# A helical minibinder against a DUF371 protein

The starting design is a 72-residue helical minibinder that lies across strands and neighbouring loops of an archaeal DUF371 domain-containing protein. All structures and binding changes described here are computational predictions, not observations.

Target sequence: MKNNSLYEVIFAHGHKNILASHKTTIEFTKDLELSKKGDCIVAVASSKSLIELNDEFKKRLKKNNSKLAIIIEIEGLTEKIIANGTPKLLLSNTREIVIRKSDYIDDRTLAIKADKAACDLSANLRKKLKDPKKIVKITLWIN

Starting design: MDEEKFKAIIKDFLEREGFKNFTDKDVEAFFEYIKSLSKSDRKIILSLLSKYGSNLDKMEKFFSEYLKKRKQ

Predicted starting complex, target first:
């Protein structure tokens, strides 16, 4: 049986300035305010940053060939993103979490080689993300 | 109000928001979410929660006292 250290749950909410138009990344931020510059940001007021993820979760994510599912839920809609972890991840940023289609890594990077970016989220889900009263649940699951 | 009643209110709220399969971990994660909010955003969330079995004043008092005890 899997234990609780195989997944993380993060809550956040929408914001009126979320565009979710970025072609190569998805981002969650602890920031409460959002300018339109954040076209990769899909949730604000994230309850956790990378540095706050459980140590065993980080250790498992940093193994070779690790596979991560990112599940975003809002108002009955669900989106699933598949990406990879790698031993090269830093997982140290204190405010932001970034999922990338590329294999670029900085201190904000949670996962690489993602199959979806912000613009690939369904239109109905992206529309709901514009409402600051809508709670967003993000589940990070290592297979 | 006690912590168990607060968590029951969270469960009801999350169900009404469309999250259907809760574990205790999800409820704890939402409680941590409320803790991470600014004072003004926390008030907004507690106001939404108050529809499900308490009032805003009681919930704010409970949460404020809970956070103060944990700072020791």
């Amino acid at each position: 049986m899997k234990n609780n250290s195989l997944y993380e749950v993060i809550f956040a909410h929408g914001h009126k300035n979320i565009l979710a138009s970025h072609k190569t990344t998805i981002e969650f931020t602890k920031d409460l305010e959002l300018s339109k510059k954040g076209d990769c940001i899909v949730a604000v007021a994230s309850s956790k940053s990378l540095i706050e993820l459980n140590d065993e979760f980080k250790k498992r994510l940093k193994k070779n060939n690790s596979k991560l599912a990112i599940i975003i839920e809002i108002e009955g809609l669900t989106e699933k993103i598949i990406a990879n972890g790698t031993p090269k991840l830093l997982l140290s940023n204190t405010r932001e979490i970034v999922i990338r289609k590329s294999d670029y890594i900085d201190d904000r990077t949670l996962a690489i080689k993602a199959d979806k970016a912000a613009c690939d989220l369904s239109a109905n889900l992206r529309k709901k993300l514009k409402d600051p009263k809508k709670i967003v649940k993000i589940t990070l699951w290592i297979n | 109000m006690d912590e168990e009643k607060f968590k029951a209110i969270i469960k009801d709220f999350l169900e009404r928001e469309g999250f259907k399969n809760f574990t205790d971990k999800d409820v704890e994660a939402f409680f941590e979410y409320i803790k991470s909010l600014s004072k003004s955003d926390r008030k907004i969330i507690l106001s939404l929660l108050s529809k499900y079995g308490s009032n805003l004043d009681k919930m704010e008092k409970f949460f404020s006292e809970y956070l103060k005890k944990r700072k020791q």

Binder helix 2 lays Ala29, Phe30 and Tyr33 around target Phe11. The binder's Phe13, Phe19 and Phe30 meet target Ile135, and its Asp26 forms a salt bridge with target Lys137. Each mutant is made from the running best, initially this design, and mutations always refer to the binder.

## Helix 2 and the neighbouring rim

F30H and Y33S replace two helix 2 aromatics: Phe30 rests on target Phe11 and Ile135, and Tyr33 on target Phe11, Ala12 and Ser47. Assessed against the target, this mutant shows a large loss in predicted affinity. It has no reliable modelled placement, probably because smaller, more polar side chains cover this hydrophobic patch poorly.

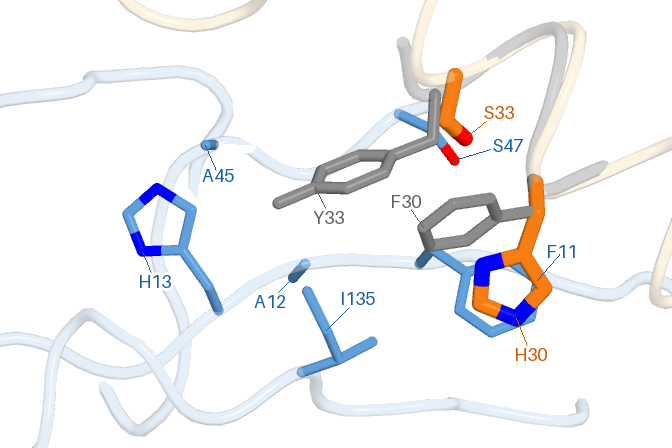
F30H and Y33S near target Phe11, Ser47 and Ile135, with old side chains gray, new ones orange and target residues blue. Dashes in these pictures mark polar contacts in a single prediction; the text goes by what most predictions agree on, which may be fewer bonds.

K25Y, D26R, A29H and L37F alter helix 2 and the following loop. Binder Lys25 lies against target Asn4 and Tyr7, Asp26 pairs with target Lys137, Ala29 sits on target Val9 and Phe11, and Leu37 grazes target Ala45. Relative to the running best, predicted binding is greatly reduced. The pose is uncertain. Arginine facing a lysine may be repelled, though no mutation is isolated.

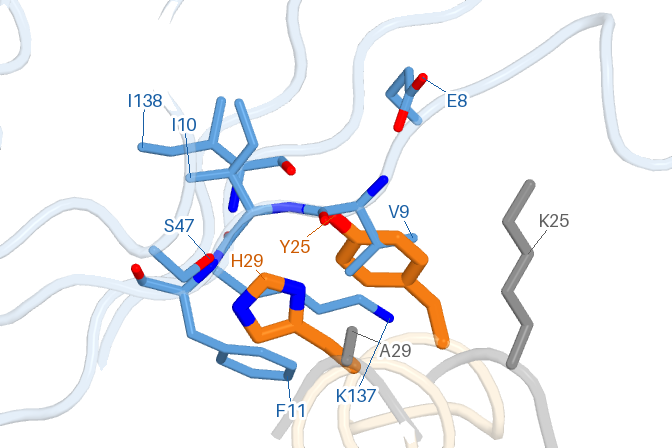
K25Y and A29H near target Val9, Phe11 and Lys137.

E17R reverses the charge of a helix 1 glutamate that brushes target Glu75, Gly76 and Lys134. For this binder, it is predicted to hinder binding. No dependable pose emerges, but the nearby target lysine may prefer an acidic neighbour.

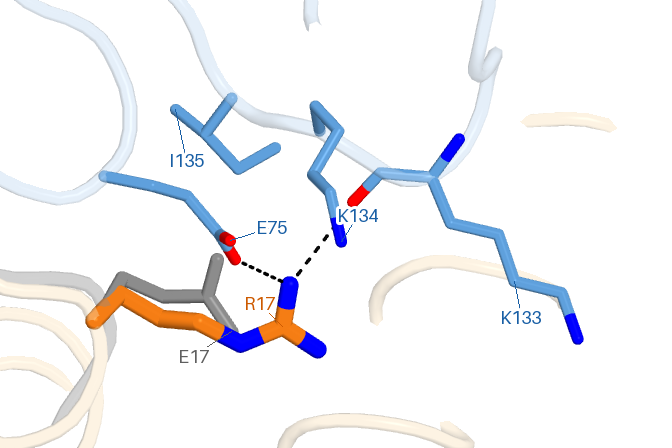
E17R near target Glu75, Lys133 and Lys134.

F30S alone removes the ring lying on target Phe11 and Ile135. It makes computed binding much weaker. The binder is no longer placed with confidence, which suggests that this ring is a hydrophobic anchor that serine cannot replace.

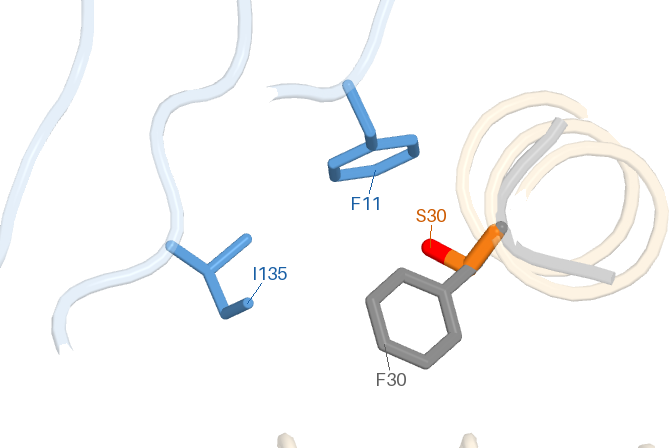
F30S near target Phe11 and Ile135.

F19M changes a loop residue resting on target Glu73, Ile135 and Lys137, while Y33M changes the ring over target Phe11. The pair is a predicted loss for binding. Its contacts cannot be assigned reliably; flexible methionine may fit less well than a flat ring at either site.

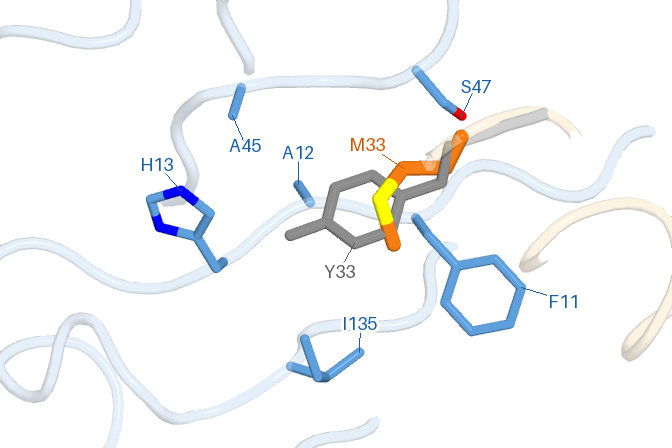
Y33M near target Phe11, Ala12 and Ser47.

G18S adds a side chain in the loop skimming target Gly76, and A29G removes the methyl touching target Val9 and Phe11. In this model, they appear to leave the binder worse at binding the target. With no clear pose, lost packing, a less stable helix and a strained loop all remain possible causes.

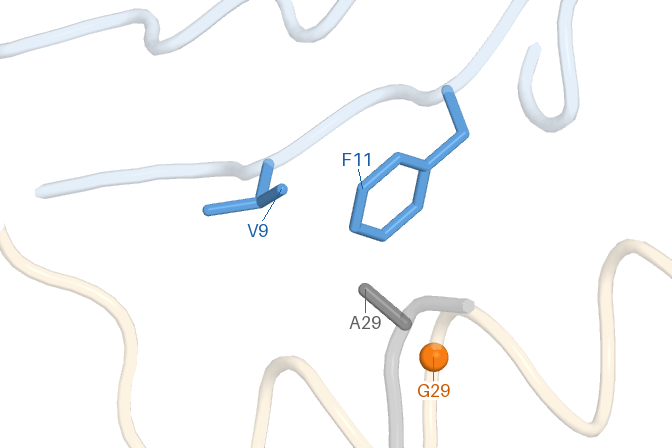
A29G near target Val9 and Phe11.

A29Y and Y33M change two helix 2 residues that share target Phe11. Evaluated against the target, the mutant shows a large drop in computed affinity. Its placement is unresolved. Tyrosine may be too rigid for position 29, compounding the loss of the ring at 33.

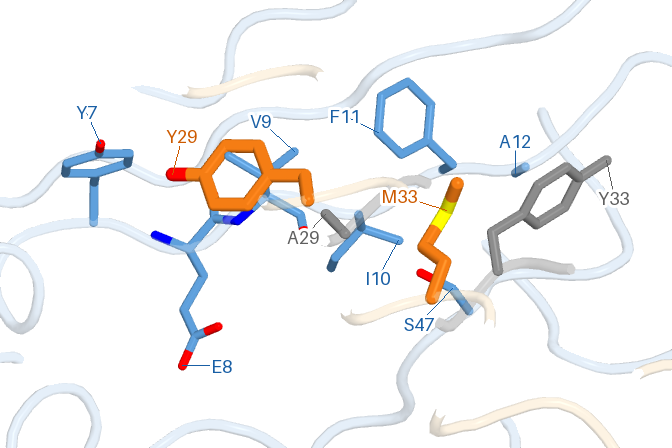
A29Y and Y33M near target Val9, Phe11 and Ser47.

E17R, beside target Lys134, is now paired with K25N, which shortens the side chain on target Asn4 and Tyr7. Their predicted effect, relative to the running best, is to reduce binding. There is no trustworthy pose, and E17R alone could account for the result.

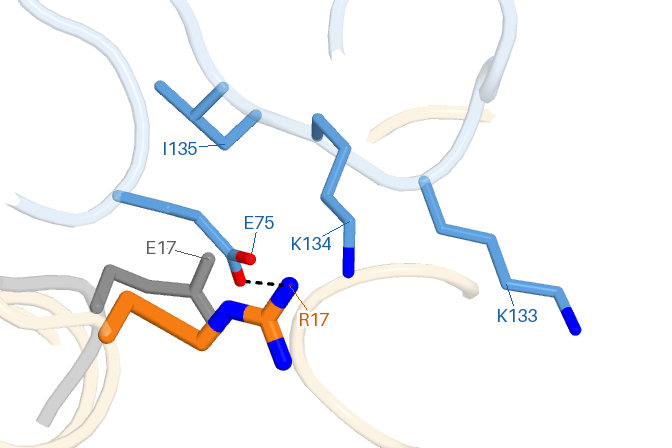
E17R beside target Glu75, Lys134 and Ile135.

## Around target His13 and Leu32

D41H replaces a helix 3 aspartate that only just reaches target His13 and Leu32. For this binder, it is predicted to help binding greatly, and the mutant becomes the running best. Binder His41 hydrogen-bonds to target His13 and rests on target Leu32, so a polar ring probably suits this mixed surface. Binder Tyr33 also gains a hydrogen bond to the backbone of target Ala45, while losing its packing on target Ala12.

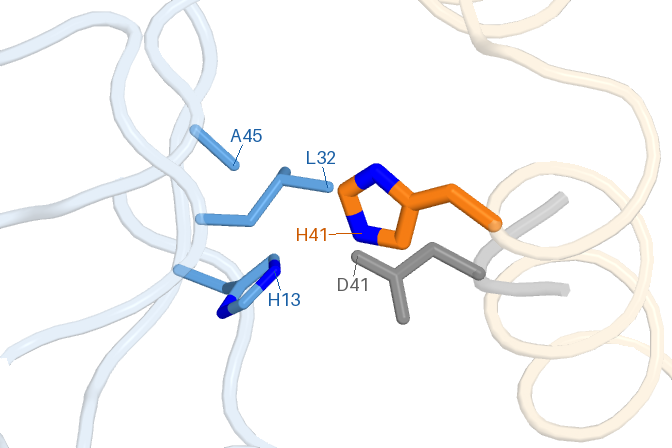
D41H near target His13, Leu32 and Ala45.

E17Q, A29V, H41L and I45Q come together. In the running best, binder Glu17 forms a salt bridge with target Lys134, Ala29 touches target Val9 and Phe11, His41 bonds to target His13, and Ile45 grazes target His13 and Ile135. The mutations make modelled binding much weaker. No firm pose results; giving up both the charge and the hydrogen-bonding ring is a plausible cause.

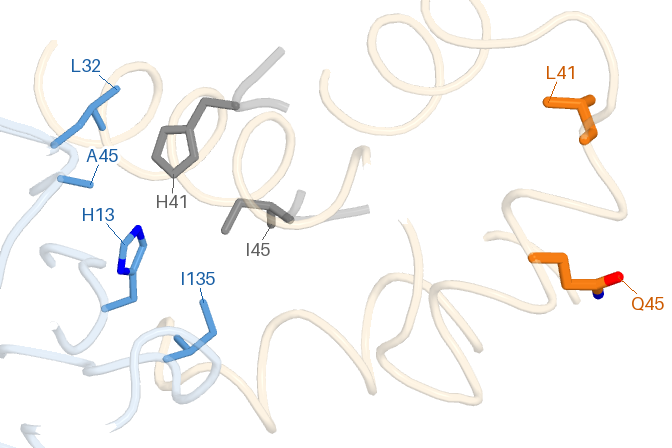
H41L and I45Q near target His13, Leu32 and Ile135.

A29R and Y33W enlarge two residues on target Phe11, while I44F in helix 3 and E60D in helix 4 change residues without lasting target contact. The set is a predicted gain for binding, and all four are carried forward.

Binder Trp33 keeps the bond to the target Ala45 backbone and spreads over target Phe11, Ala12, His13, Ala45, Ser47 and Ile135. Binder Phe44 reaches target His13 and Pro132, and Arg29 lies on target Val9 and Phe11. Binder Asp60 stays clear, and Lys25 leaves target Tyr7. Broader aromatic coverage is the likely benefit, though no single mutation can be credited.

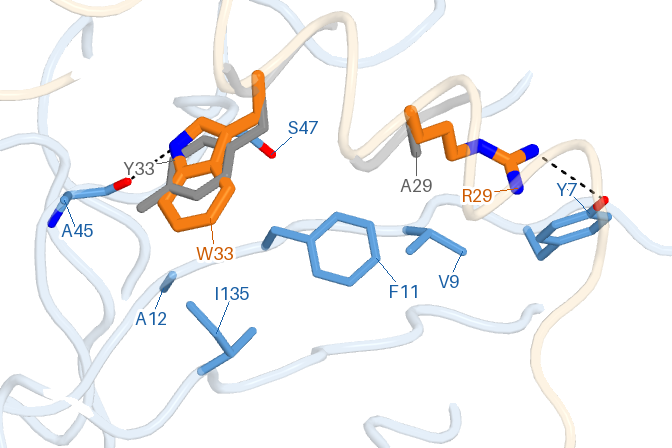
Y33W and A29R near target Val9, Phe11, Ala45 and Ile135.

F19L replaces the ring on target Glu73, Ile135 and Lys137. With it, H41R and I45F change neighbours of target His13, and K51R changes a lysine close to target Lys134. In this model, they appear to leave the binder far worse at binding.

Binder Leu19 keeps the same partners, Arg41 touches target His13 and pairs with target Glu33, Phe45 meets target His13 and Ile135, and Arg51 has no stable contact. New hydrogen bonds reach the target backbone at Gly76 and Phe11. These gains may be outweighed by the lost bond to target His13, by binder Phe44 sliding to target Lys133, and by binder Leu48 leaving that lysine.

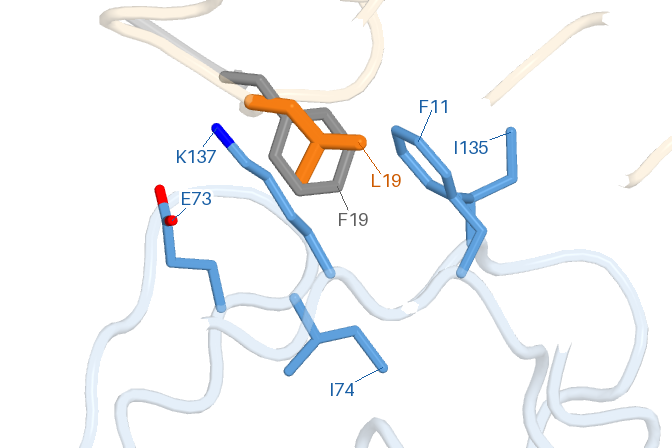
F19L near target Glu73, Ile135 and Lys137.

F22V and S38P alter binder loops, where Phe22 brushes target Lys137 and Ser38 has no regular partner. Assessed against the target, this mutant shows a gain in predicted affinity and becomes the running best. Binder Pro38 settles on target Leu32, Val22 sits clear, and Leu14 now meets target Phe11. Proline may add nonpolar contact while stiffening its loop, but either mutation could contribute.

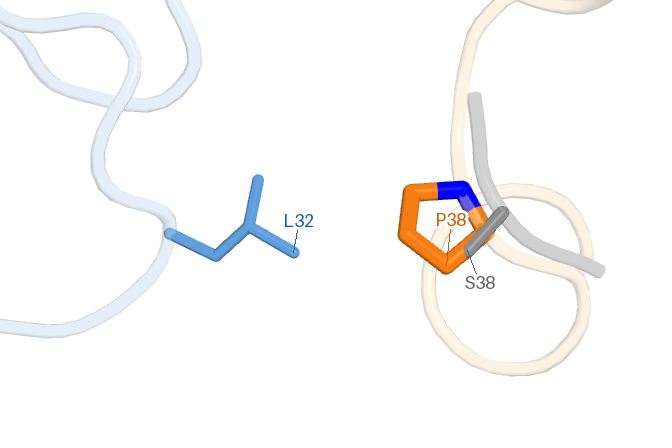
S38P beside target Leu32.

## The target's Pro132–Lys134 loop and nearby strands

E17R, H41F, F44Y and L48R are combined. Binder Glu17 skims target Lys134, His41 bonds to target His13, Phe44 covers target His13 and Pro132, and Leu48 leans on target Lys133. Relative to the running best, predicted binding falls sharply.

Binder Phe41 touches target His13 but cannot hydrogen-bond to it, and no longer packs against target Leu32. Binder Tyr44 moves to target Lys133, Arg48 disengages, and Arg17 stays marginal. Binder Lys25 gains contact with target Tyr7, while Arg29 nears the like-charged target Lys48. Disrupted helix 3 contacts probably dominate.

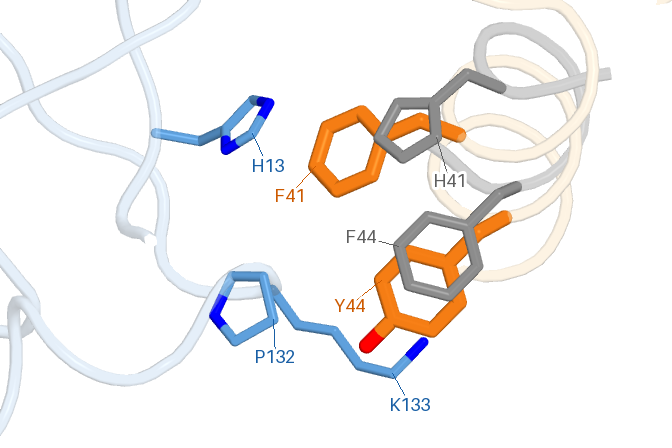
H41F and F44Y near target His13, Pro132 and Lys133.

D26E lengthens the acid paired with target Lys137, H41Y and I45Y replace neighbours of target His13, and L48N replaces the leucine on target Lys133. Together they make computed binding much weaker. The binder shifts: its Tyr41 meets target His13 and Pro132, Tyr45 meets target Ile135, and Phe44 moves to target Lys133. Binder Glu26 merely grazes target Val9, and Asn48 loses contact. The new packing apparently cannot repay the missing salt bridge and hydrogen bond.

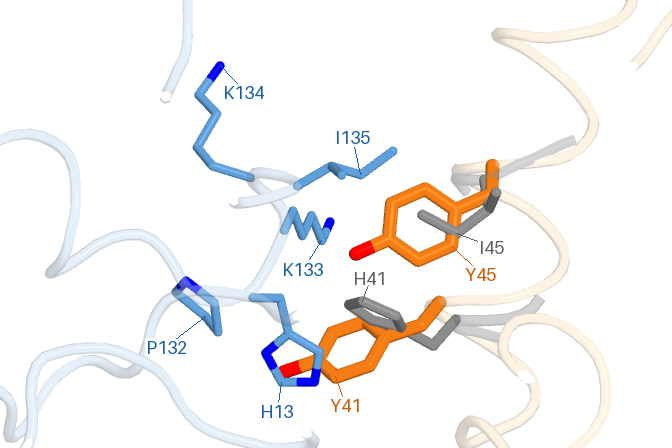
H41Y and I45Y near target His13, Pro132 and Ile135.

L14R and R29M change residues on target Phe11, E17R changes the acid near target Lys134, and F19I removes a ring from target Ile135. The set is a large predicted loss for binding. No convincing pose is found; a charge at hydrophobic position 14 may add to the cost already seen for E17R.

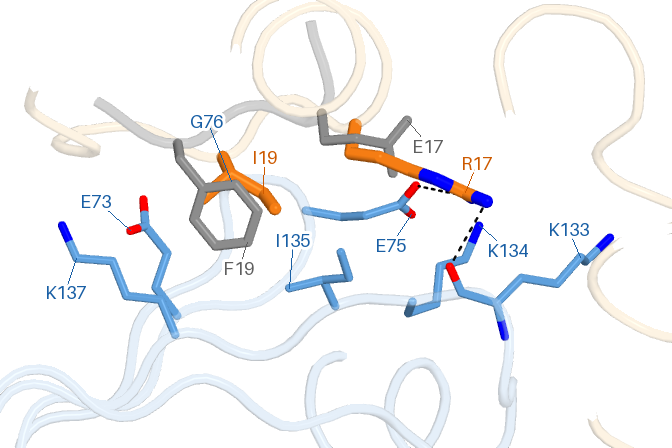
F19I and E17R near target Glu73, Lys134, Ile135 and Lys137.

R29V shortens the side chain on target Val9 and Phe11, and S54A changes a loop residue with no persistent target contact. In this model, they appear to leave the binder about as good at binding as before, so the running best stays. Binder Val29 keeps both partners, Ala54 remains clear, and Lys25 packs against target Tyr7 and bonds to its backbone. Position 29 therefore seems not to need a charge.

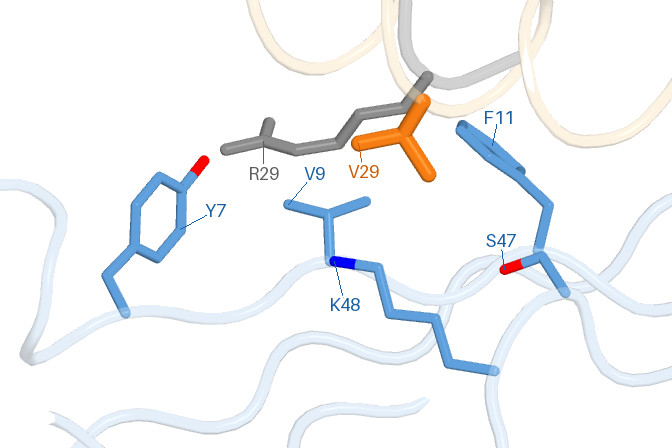
R29V near target Tyr7, Val9 and Phe11.

## The whole interface

The best design carries F22V, A29R, Y33W, S38P, D41H, I44F and E60D. It is predicted to bind far better than the start, with a confidently modelled interface.

Final design: MDEEKFKAIIKDFLEREGFKNVTDKDVERFFEWIKSLPKSHRKFILSLLSKYGSNLDKMDKFFSEYLKKRKQ

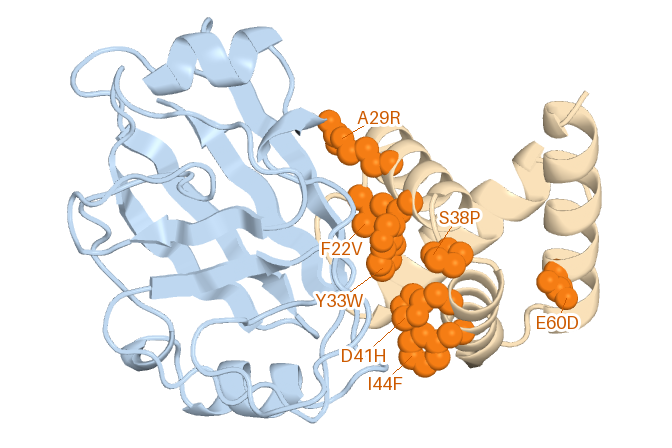
The final complex, with the target pale blue, the binder pale orange and side chains that differ from the start as orange spheres.

The predictions favor aromatic cover over target Phe11 and Ile135, supplied by binder Phe30 and a large ring at 33, with support from Phe13, Leu14 and Phe19. They also favor histidine at binder position 41, where it can bond to target His13 while touching target Leu32. Single mutations support the choices at 30 and 41. Evidence for binder Trp33, Pro38, Phe44, Leu48 and the Asp26 salt bridge to target Lys137 comes only from combinations. Position 29 accommodates alanine, arginine or valine against target Val9 and Phe11.

The predictions disfavor small polar residues in the aromatic core and arginine at binder position 17. Every combination that replaces His41 also fares badly, even when it adds contacts elsewhere.